Engineer: The target is a protein-tyrosine-phosphatase from Burkholderiaceae, possibly one domain of it, and the binder is an antibody Fv.
Target sequence: MSGGVLMVCTANLCRSPVAQALLASRMPGVAVASAGVRAPAGRGADALAVQLMAKRGLDLSTHVTTPLAERHVRGAALILTMTHEQRDALLRKWPDAQPKVRRLGEAGGFDVVDPYRRNPFIFELAIAQIEQGLTDWRHAIGELRG
Starting VH and VL: VH: QVQLQESGPGLVKPSETLSLTCTVSGGSKFSPYSYWGWIRQPPGKGLEWIGSIFGFRTPYYNPSLKSRVTISVDTSKNQFSLKMNSMTAADTAVYYCARFGVDINSKASGYPYYYESYWGQGTLVTVSS VL: QSALTQPPSVSGAPGQRVAISCTGSSASVGGNEGVHWYQQLPRTAPKLLIYGDNKRPSGVPDRFSGSQSGTSASLVITGLQPEDEADYFCQSWDFYLNAMVFGTGTKVTVL

The two are predicted to dock like this:
Amino acid sequence: MSGGVLMVCTANLCRSPVAQALLASRMPGVAVASAGVRAPAGRGADALAVQLMAKRGLDLSTHVTTPLAERHVRGAALILTMTHEQRDALLRKWPDAQPKVRRLGEAGGFDVVDPYRRNPFIFELAIAQIEQGLTDWRHAIGELRG
Amino acid sequence: QVQLQESGPGLVKPSETLSLTCTVSGGSKFSPYSYWGWIRQPPGKGLEWIGSIFGFRTPYYNPSLKSRVTISVDTSKNQFSLKMNSMTAADTAVYYCARFGVDINSKASGYPYYYESYWGQGTLVTVSS
Amino acid sequence: QSALTQPPSVSGAPGQRVAISCTGSSASVGGNEGVHWYQQLPRTAPKLLIYGDNKRPSGVPDRFSGSQSGTSASLVITGLQPEDEADYFCQSWDFYLNAMVFGTGTKVTVL
Repeated sequence: MSGGVLMVCTANLCRSPVAQALLASRMPGVAVASAGVRAPAGRGADALAVQLMAKRGLDLSTHVTTPLAERHVRGAALILTMTHEQRDALLRKWPDAQPKVRRLGEAGGFDVVDPYRRNPFIFELAIAQIEQGLTDWRHAIGELRG
Repeated sequence: QVQLQESGPGLVKPSETLSLTCTVSGGSKFSPYSYWGWIRQPPGKGLEWIGSIFGFRTPYYNPSLKSRVTISVDTSKNQFSLKMNSMTAADTAVYYCARFGVDINSKASGYPYYYESYWGQGTLVTVSS
Repeated sequence: QSALTQPPSVSGAPGQRVAISCTGSSASVGGNEGVHWYQQLPRTAPKLLIYGDNKRPSGVPDRFSGSQSGTSASLVITGLQPEDEADYFCQSWDFYLNAMVFGTGTKVTVL
């Protein structure tokens, strides 16, 4: 992936794969990928994430967890993290990426809640927060359509 | 402040369907960041979750009740409802509606800064012939 | 069976300390939802007392505190007062059963 949006969370199990799927659905002309600041390699998305996206007609069953690496940071035009802590962790490793690393919830002043191993309504809250962030970023992301 | 009020019959015959409505008023009536539920309490006993719904999405139900429960939302009337089929004497209880959730209008981290749980006053439903 | 286990009753004199246990599983009390606690006065709806194991909503006195370790949680009331006489319920989410679960309830009696 080059020149698009990179969605970043911690493990690449829940929040960033969902953000990736939702953006790809909203704006098919925009390249989008996801990774995690401390992700395992080669695992599937969280089972509840897969279920909730399937209810929305989106297939996460092919998602592969990806540790965040330099090639992802260099290749992205915009990097959207789910939380402050993830943004800070990314910038400690790649301080030169600062101009393109932002929080998804920046305009609304929020971090996306961690839904892992919680009830599905917390995951629905996380999805609602992600959708709001995508709406807030729609014009900046739209400029990245190829 | 969100206020919740249950309404519906206080007496139901065995095998009939219970219908209850929760009217939501005050505050932010239906928030996309809250979930809404039904809980019951048999007299002198503990609380049992019946089911909940997030915003206007598909509800989730207690597995032991799922086959006979339906929860629905009517946002134009600020209401959500419970239908429970095939009532028996064991279903005699106080039925509560409730709102659960977090306020994300503040400057939030990834953790809830404020968790909320608001309950209606409850309505006694007696199942008796 | 979906209930979290609590003692049926505890008692204490005014000013004393009482503790209420809540025992579940690694999928409920040990999960990431956290344990919430409710106070229920006679013939009233439950009121949120503690959320997320150990956090107090605004307006709850600091003599109420919560903790969680492993598959057990605890609510502690220090400086027990007559108005604390009530039923207390823990509540969690069981991610294995995919259900909200409540504790069996504990009656606190102030002597």

Analyst: Every structure and outcome we discuss is computed, with effects judged from modelled interfaces and never measured at the bench. Residues are numbered sequentially along each chain shown, not by an antibody scheme.

Engineer: Take VH Y60F together with VL W93N. Y60, in CDR-H2, lies against target P120 and F121; W93, in CDR-L3, covers N119 and P120. What is the predicted effect on complex formation?

Analyst: Complex formation is predicted to be disfavoured, so the starting design remains the incumbent. The variant's modelled pose is too uncertain to read new contacts from. Y60F removes only a hydroxyl, while W93N swaps a broad aromatic surface for a small polar one, but the pair was tested together and the loss can't be assigned to either.

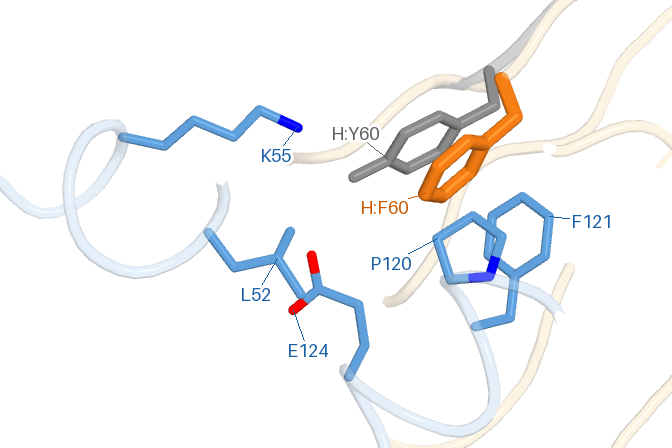
VH Y60F laid onto the earlier design's pose, with the old side chain in gray, the new one in orange and target residues L52, K55, P120, F121 and E124 in blue. Each close-up shows one of several predicted models, with close polar atoms joined by dashes; the description keeps to bonds found in a majority of the models.

Engineer: Next is VH K107N, in CDR-H3. The lysine only grazes target G109. Is the substitution expected to be affinity-enhancing or affinity-reducing?

Analyst: Expected to be neither; the two designs rank about the same, and the incumbent stays. N107 grazes G109 just as the lysine did. The likely reason is that the lysine's charge has no partner here, so little is lost with it.

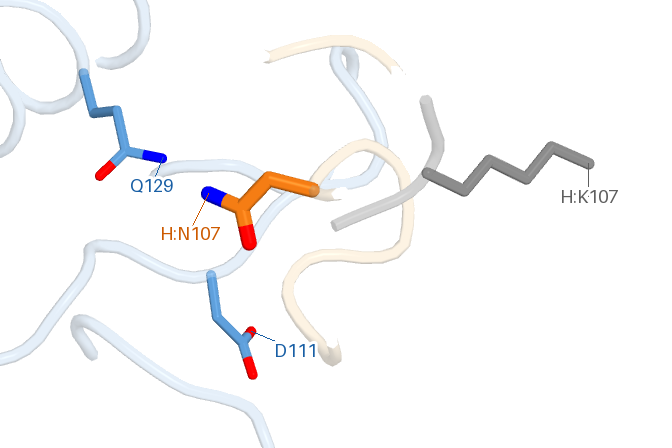
VH K107N, with the old binder laid onto the new pose, near target D111 and Q129.

Engineer: Now two neighbours in CDR-L1, VL N32V and E33Y. The N32 side chain hydrogen-bonds to the backbone of target Y116, its own backbone bonds to R118, and it also rests on R118. E33 forms a salt bridge with R118 and hydrogen bonds to N119, both side chain and backbone. Would this pair hurt how the binder sticks to the target?

Analyst: Yes, it's predicted to hurt, and the incumbent stays. No reliable pose comes back, so the new contacts are unknown. A plausible reason is that neither valine nor tyrosine can supply the negative charge that E33 offers R118, though the trial doesn't separate the two substitutions.

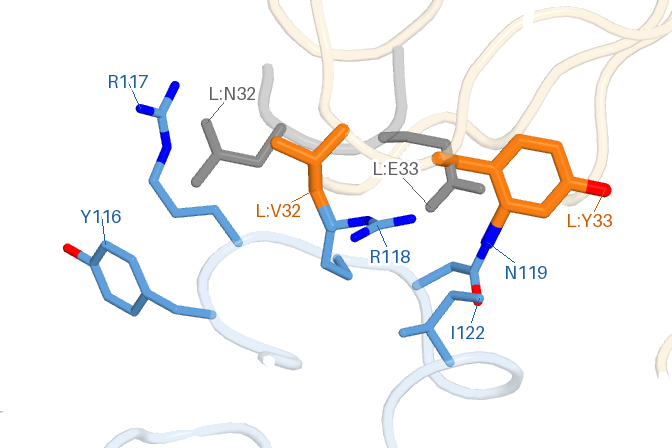
VL N32V and E33Y beside target Y116, R117, R118, N119 and I122.

Engineer: What about VH G110N with VL F95H? G110, in CDR-H3, just brushes target D111, and F95, in CDR-L3, sits on R117. Should I expect binding to stay intact, or change?

Analyst: Change, for the better, by prediction. This pair becomes the incumbent. H95 now sits on R118 instead of R117, while N110 has no steady contact. Elsewhere VH Y33 reaches Q129 and VL E33 lies closer along R118, though VL N32 gives up its bond to the Y116 backbone. Histidine may suit this polar, charged edge better than phenylalanine, but the gain belongs to the pair.

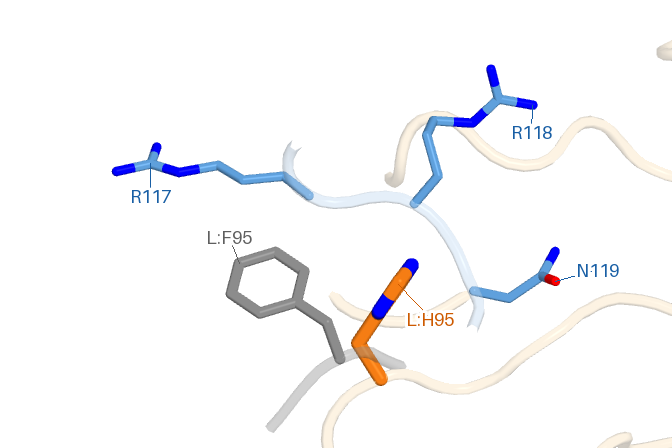
VL F95H beside target R117, R118 and N119.

Engineer: Back to CDR-H2, with VH Y60L alone. In the incumbent, Y60 touches P120, F121 and E124 and hydrogen-bonds to E124. Is the variant predicted to be the better binder?

Analyst: No, predicted comparable, so Y60 is kept. L60 still covers P120 and F121 but loses E124. The hydrophobic contact probably matters more here than the hydrogen bond. That also makes Y60F a less likely culprit in the first trial and W93N a more likely one, without proving it.

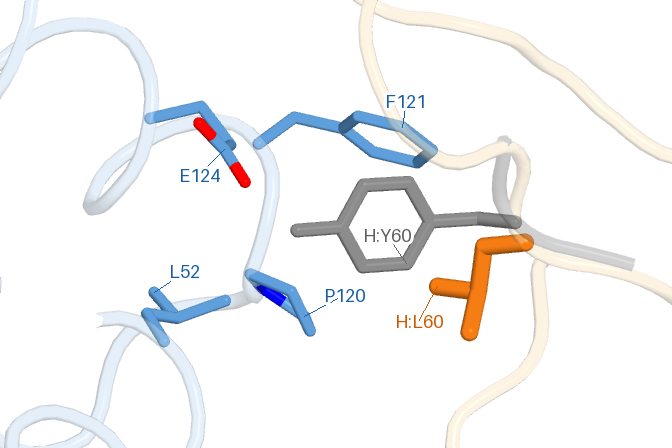
VH Y60L beside target L52, P120, F121 and E124.

Engineer: Then VH Y33T with S52R. Y33, in CDR-H1, lies across target L125, A128 and Q129, and S52, in CDR-H2, sits against F121. Gain, loss or no change?

Analyst: Loss, and a large one by prediction. The incumbent stands. The model gives no trustworthy pose for this variant. Threonine has far less surface than tyrosine to lay on the helix, and arginine brings bulk and charge to a spot facing an aromatic ring. Either could be responsible.

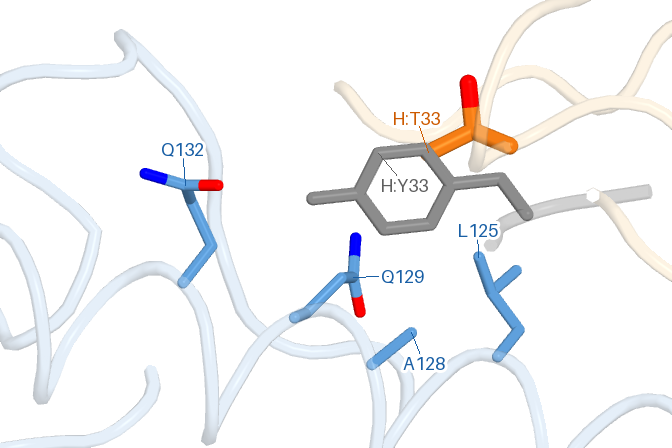
VH Y33T beside target L125, A128, Q129 and Q132.

Engineer: Try VH F54L, in CDR-H2, with VL M100W, in CDR-L3. F54 touches target E124 and L125; M100 has no steady contact. What is predicted for complex formation?

Analyst: Predicted to leave complex formation unaffected, so the incumbent remains. L54 keeps E124 but drops L125, and W100 lands on F121. The pose shifts as well: VH P112 picks up V113, while VL N32 and H95 lose R118. A smaller side chain at 54 and a new aromatic contact at 100 may offset each other, which would hide two real effects.

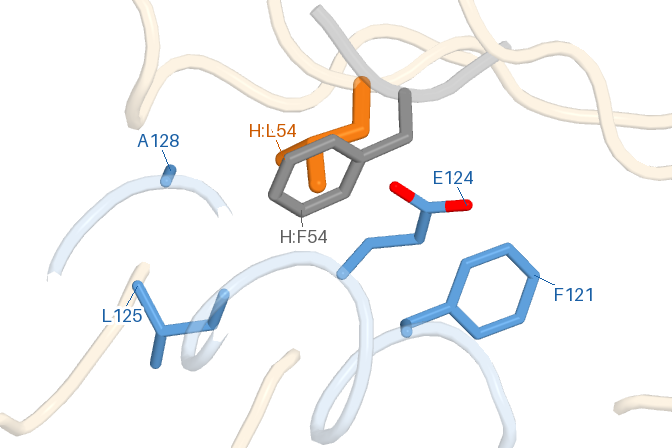
VH F54L beside target F121, E124, L125 and A128.

Engineer: VH Y35S with Y60P. Y35, in CDR-H1, sits against F121, and Y60 still holds P120, F121 and E124. Expected to enhance affinity or reduce it?

Analyst: Expected to reduce it, so neither substitution is carried forward. S35 still meets F121, but P60 touches nothing steadily. The pose shifts, and although VH R57 gains a salt bridge with E124, contacts from Y33, S52 and T58 are lost. Since leucine was tolerated at 60, the likely problem is losing side-chain reach there, losing the ring at 35, or both.

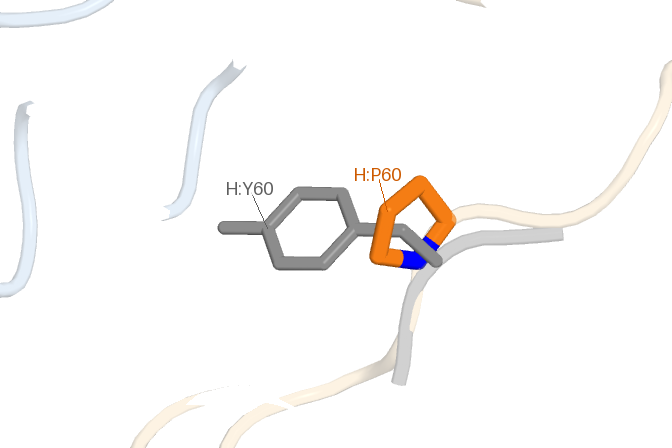
VH Y60P, with the old binder laid onto the new pose; no target residue is close enough to be drawn.

Engineer: VH Y114V, in CDR-H3, on its own. Y114 makes no steady contact with the target. Would changing it hurt?

Analyst: No, it should help, according to the prediction, and it becomes the incumbent. V114 makes no steady contact either. The differences are elsewhere: F54 reaches A128, Y111 settles on R118 and P112 meets V113, while Y33 loses Q129 and the VL N32 backbone loses R118. The smaller side chain may let the loop sit differently, but the contacts don't settle the cause.

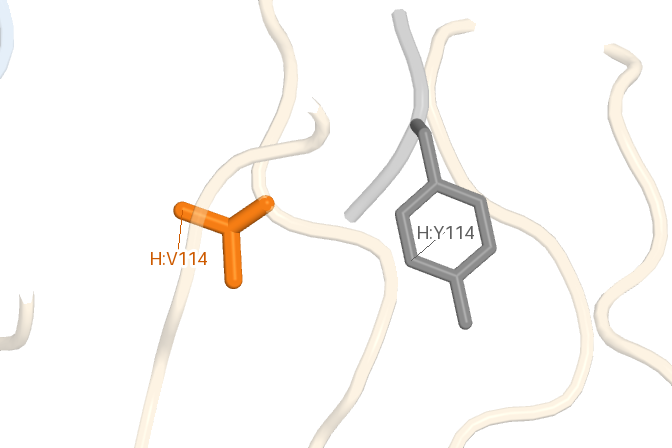
VH Y114V, with the old binder laid onto the new pose; no target residue is close enough to be drawn.

Engineer: Y111 is now on R118, so consider VH Y111W. Does binding stay intact?

Analyst: It's predicted to change, for the worse, and Y111 stays. W111 leaves R118 and lies against F110 and Q129 instead. With only this residue altered, the loss does belong to it. Probably the larger ring can't keep tyrosine's place beside R118, and the new contacts don't make up for that.

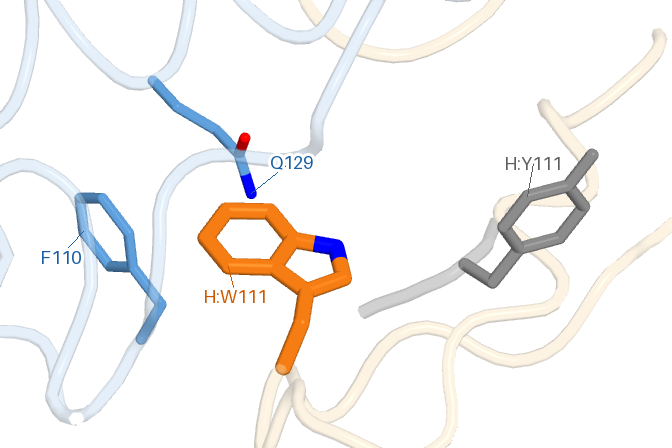
VH Y111W, with the old binder laid onto the new pose, near target F110 and Q129.

Engineer: Same loop, VH Y111Q with P112L. Y111 rests on R118; P112 touches V113, I122 and L125, and its backbone hydrogen-bonds to R118. Is this the better binder?

Analyst: No, predicted worse, and the incumbent holds. Neither Q111 nor L112 makes a steady contact. Glutamine lacks tyrosine's aromatic surface, and leucine, though hydrophobic, doesn't recover proline's contacts. The two losses arrive together, so their shares are unknown.

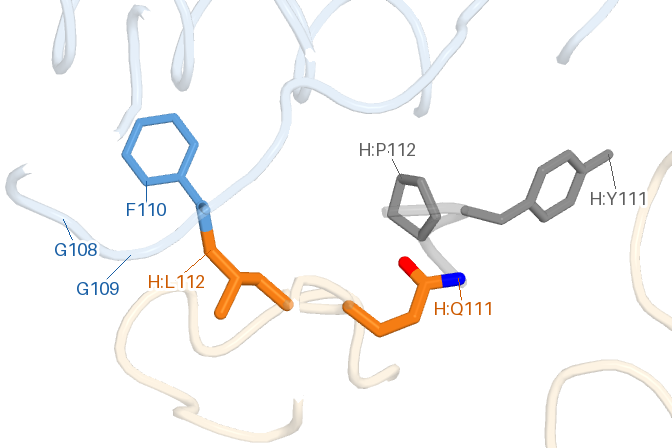
VH Y111Q and P112L, with the old binder laid onto the new pose, near target G108, G109 and F110.

Engineer: VH P59L, in CDR-H2, with VL E33W. P59 has no steady contact. E33 keeps its salt bridge with R118 and its hydrogen bonds to N119. Gain, loss or no change?

Analyst: A large loss, by prediction, and the incumbent is unchanged. The variant has no dependable pose. Tryptophan can't replace the glutamate's charge opposite R118, which is the likeliest reason, although P59L could contribute. E33Y also came out worse, likewise with a partner edit.

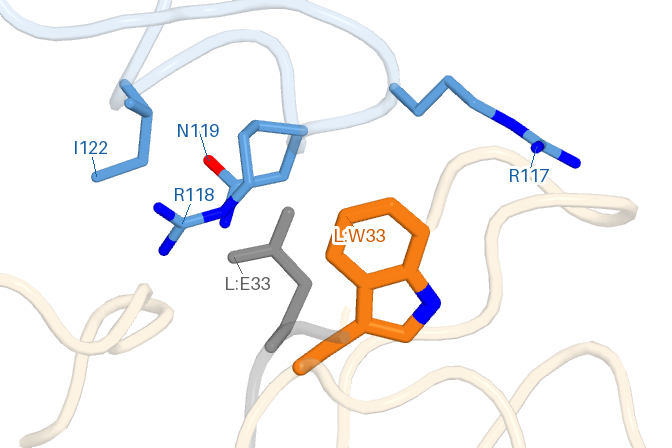
VL E33W laid onto the earlier design's pose, near target R117, R118, N119 and I122.

Engineer: VH Y35W with K107R. Y35 sits against F121, and K107 currently has no steady contact. What is predicted?

Analyst: Complex formation is predicted to be favoured, and the pair becomes the incumbent. W35 covers F121 and extends to E124. R107 lies along G109 and F110, though close to the like charge of target R103. Y111 also gains a hydrogen bond to R118, while Y60 loses F121. More aromatic surface against F121 is a reasonable explanation, but R107 may share the credit.

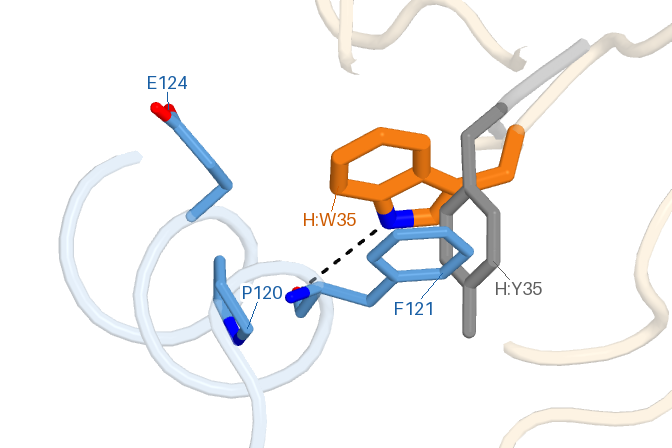
VH Y35W beside target P120, F121 and E124.

Engineer: VH P32R, in CDR-H1, with VL N32Y. P32 touches nothing steadily, and the side chain of N32 now hydrogen-bonds to the R117 backbone. Enhancing or reducing?

Analyst: Expected to be reducing, so both are dropped. R32 does form a salt bridge with target E131, and Y32 hydrogen-bonds to the R117 side chain and lies against it. Yet the N32 bond to the backbone is gone, and so is Y111's bond to R118. The new salt bridge evidently doesn't compensate in the model.

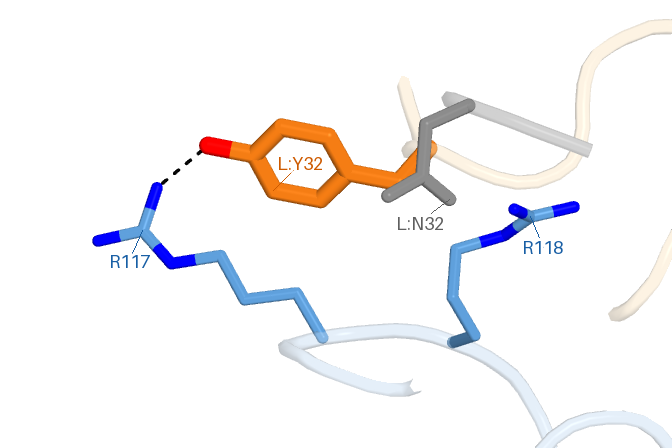
VL N32Y beside target R117 and R118.

Engineer: N32Y again, this time with VH Y33F. Y33 sits on A128, and N32 holds the R117 backbone as before. Would it hurt?

Analyst: Yes, it's predicted to hurt, and the incumbent stays. F33 keeps A128, but Y32 merely skims R118. VH I104 loses Q129, and Y111 again loses its bond to R118. N32Y is common to both losing pairs, which makes it a suspect, but Y33F isn't cleared.

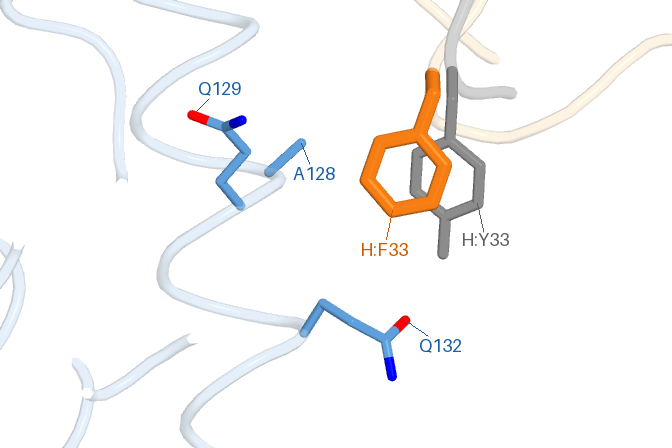
VH Y33F beside target A128, Q129 and Q132.

Engineer: VH D103S, in CDR-H3, with VL M100T. D103 only brushes L125, while M100 now sits against F121. Does binding stay intact?

Analyst: It's predicted to change, much for the worse, and neither is kept. S103 has no steady contact, and T100 scarcely reaches F121. Y60 regains F121, but W35 loses E124, I104 loses Q129 and Y111 loses its bond to R118. Threonine offers less hydrophobic surface than methionine, a likely part of the loss, though D103S may matter too.

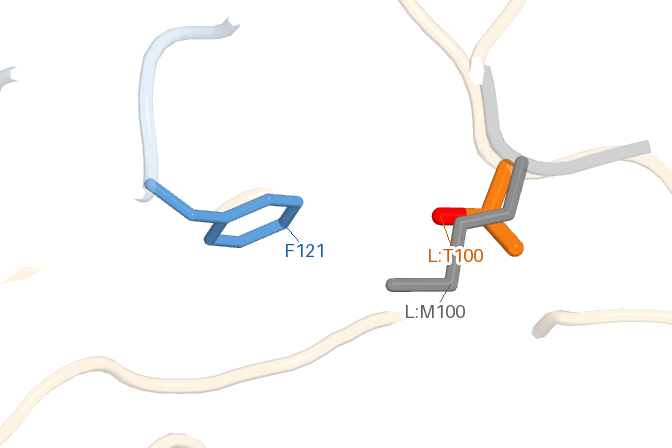
VL M100T beside target F121.

Engineer: Which design finishes as the best, and what does it carry?

Analyst: The incumbent set by Y35W and K107R. It combines VH Y35W, K107R, G110N and Y114V with VL F95H, and is predicted to be far better than the start, with moderate confidence in its interface.
Final VH and VL: VH: QVQLQESGPGLVKPSETLSLTCTVSGGSKFSPYSWWGWIRQPPGKGLEWIGSIFGFRTPYYNPSLKSRVTISVDTSKNQFSLKMNSMTAADTAVYYCARFGVDINSRASNYPYVYESYWGQGTLVTVSS VL: QSALTQPPSVSGAPGQRVAISCTGSSASVGGNEGVHWYQQLPRTAPKLLIYGDNKRPSGVPDRFSGSQSGTSASLVITGLQPEDEADYFCQSWDHYLNAMVFGTGTKVTVL

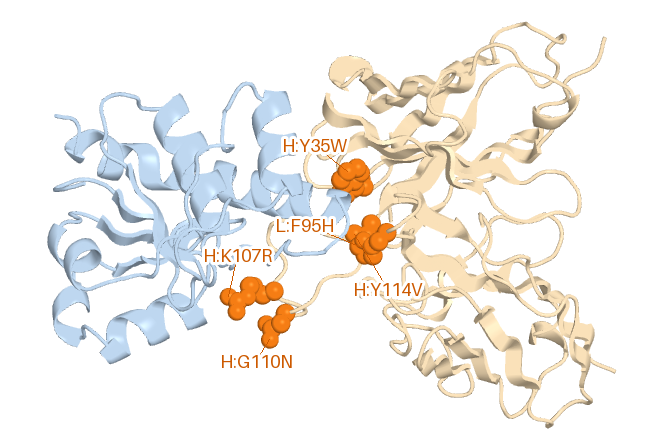
The whole final complex, target in pale blue and binder in pale orange, with the side chains that differ from the start shown as orange spheres.

Engineer: So what does this target want from a binder?

Analyst: The predictions favor two kinds of chemistry. Around target F121, E124, L125 and A128, they favor hydrophobic and aromatic surface from VH: tryptophan at 35, tyrosine at 33 and phenylalanine at 54, with leucine at 54 tolerated only alongside M100W. Position 60 needs a side chain that covers P120 and F121; tyrosine or leucine serves, while proline makes no steady contact. From VL, a hydrophobic residue at 100 suits F121, and W93 is best kept beside N119 and P120.

Around R117, R118 and N119, the target favors polar and negatively charged partners. Keep VL E33 for R118 and N119, and N32 for the R117 backbone; every replacement tried at either position ranked worse, though always in a pair. H95 came with a gain, shared with G110N. In CDR-H3, keep Y111 on R118, where tryptophan alone was predicted to hurt, and keep P112 beside it.

Avoid trading E33 for an aromatic, shrinking Y33, or placing arginine at VH 52, with the caution that these also came in pairs. And don't judge by contacts alone: Y114V was predicted to help without touching the target steadily, while P32R gained a salt bridge in a variant predicted to be worse.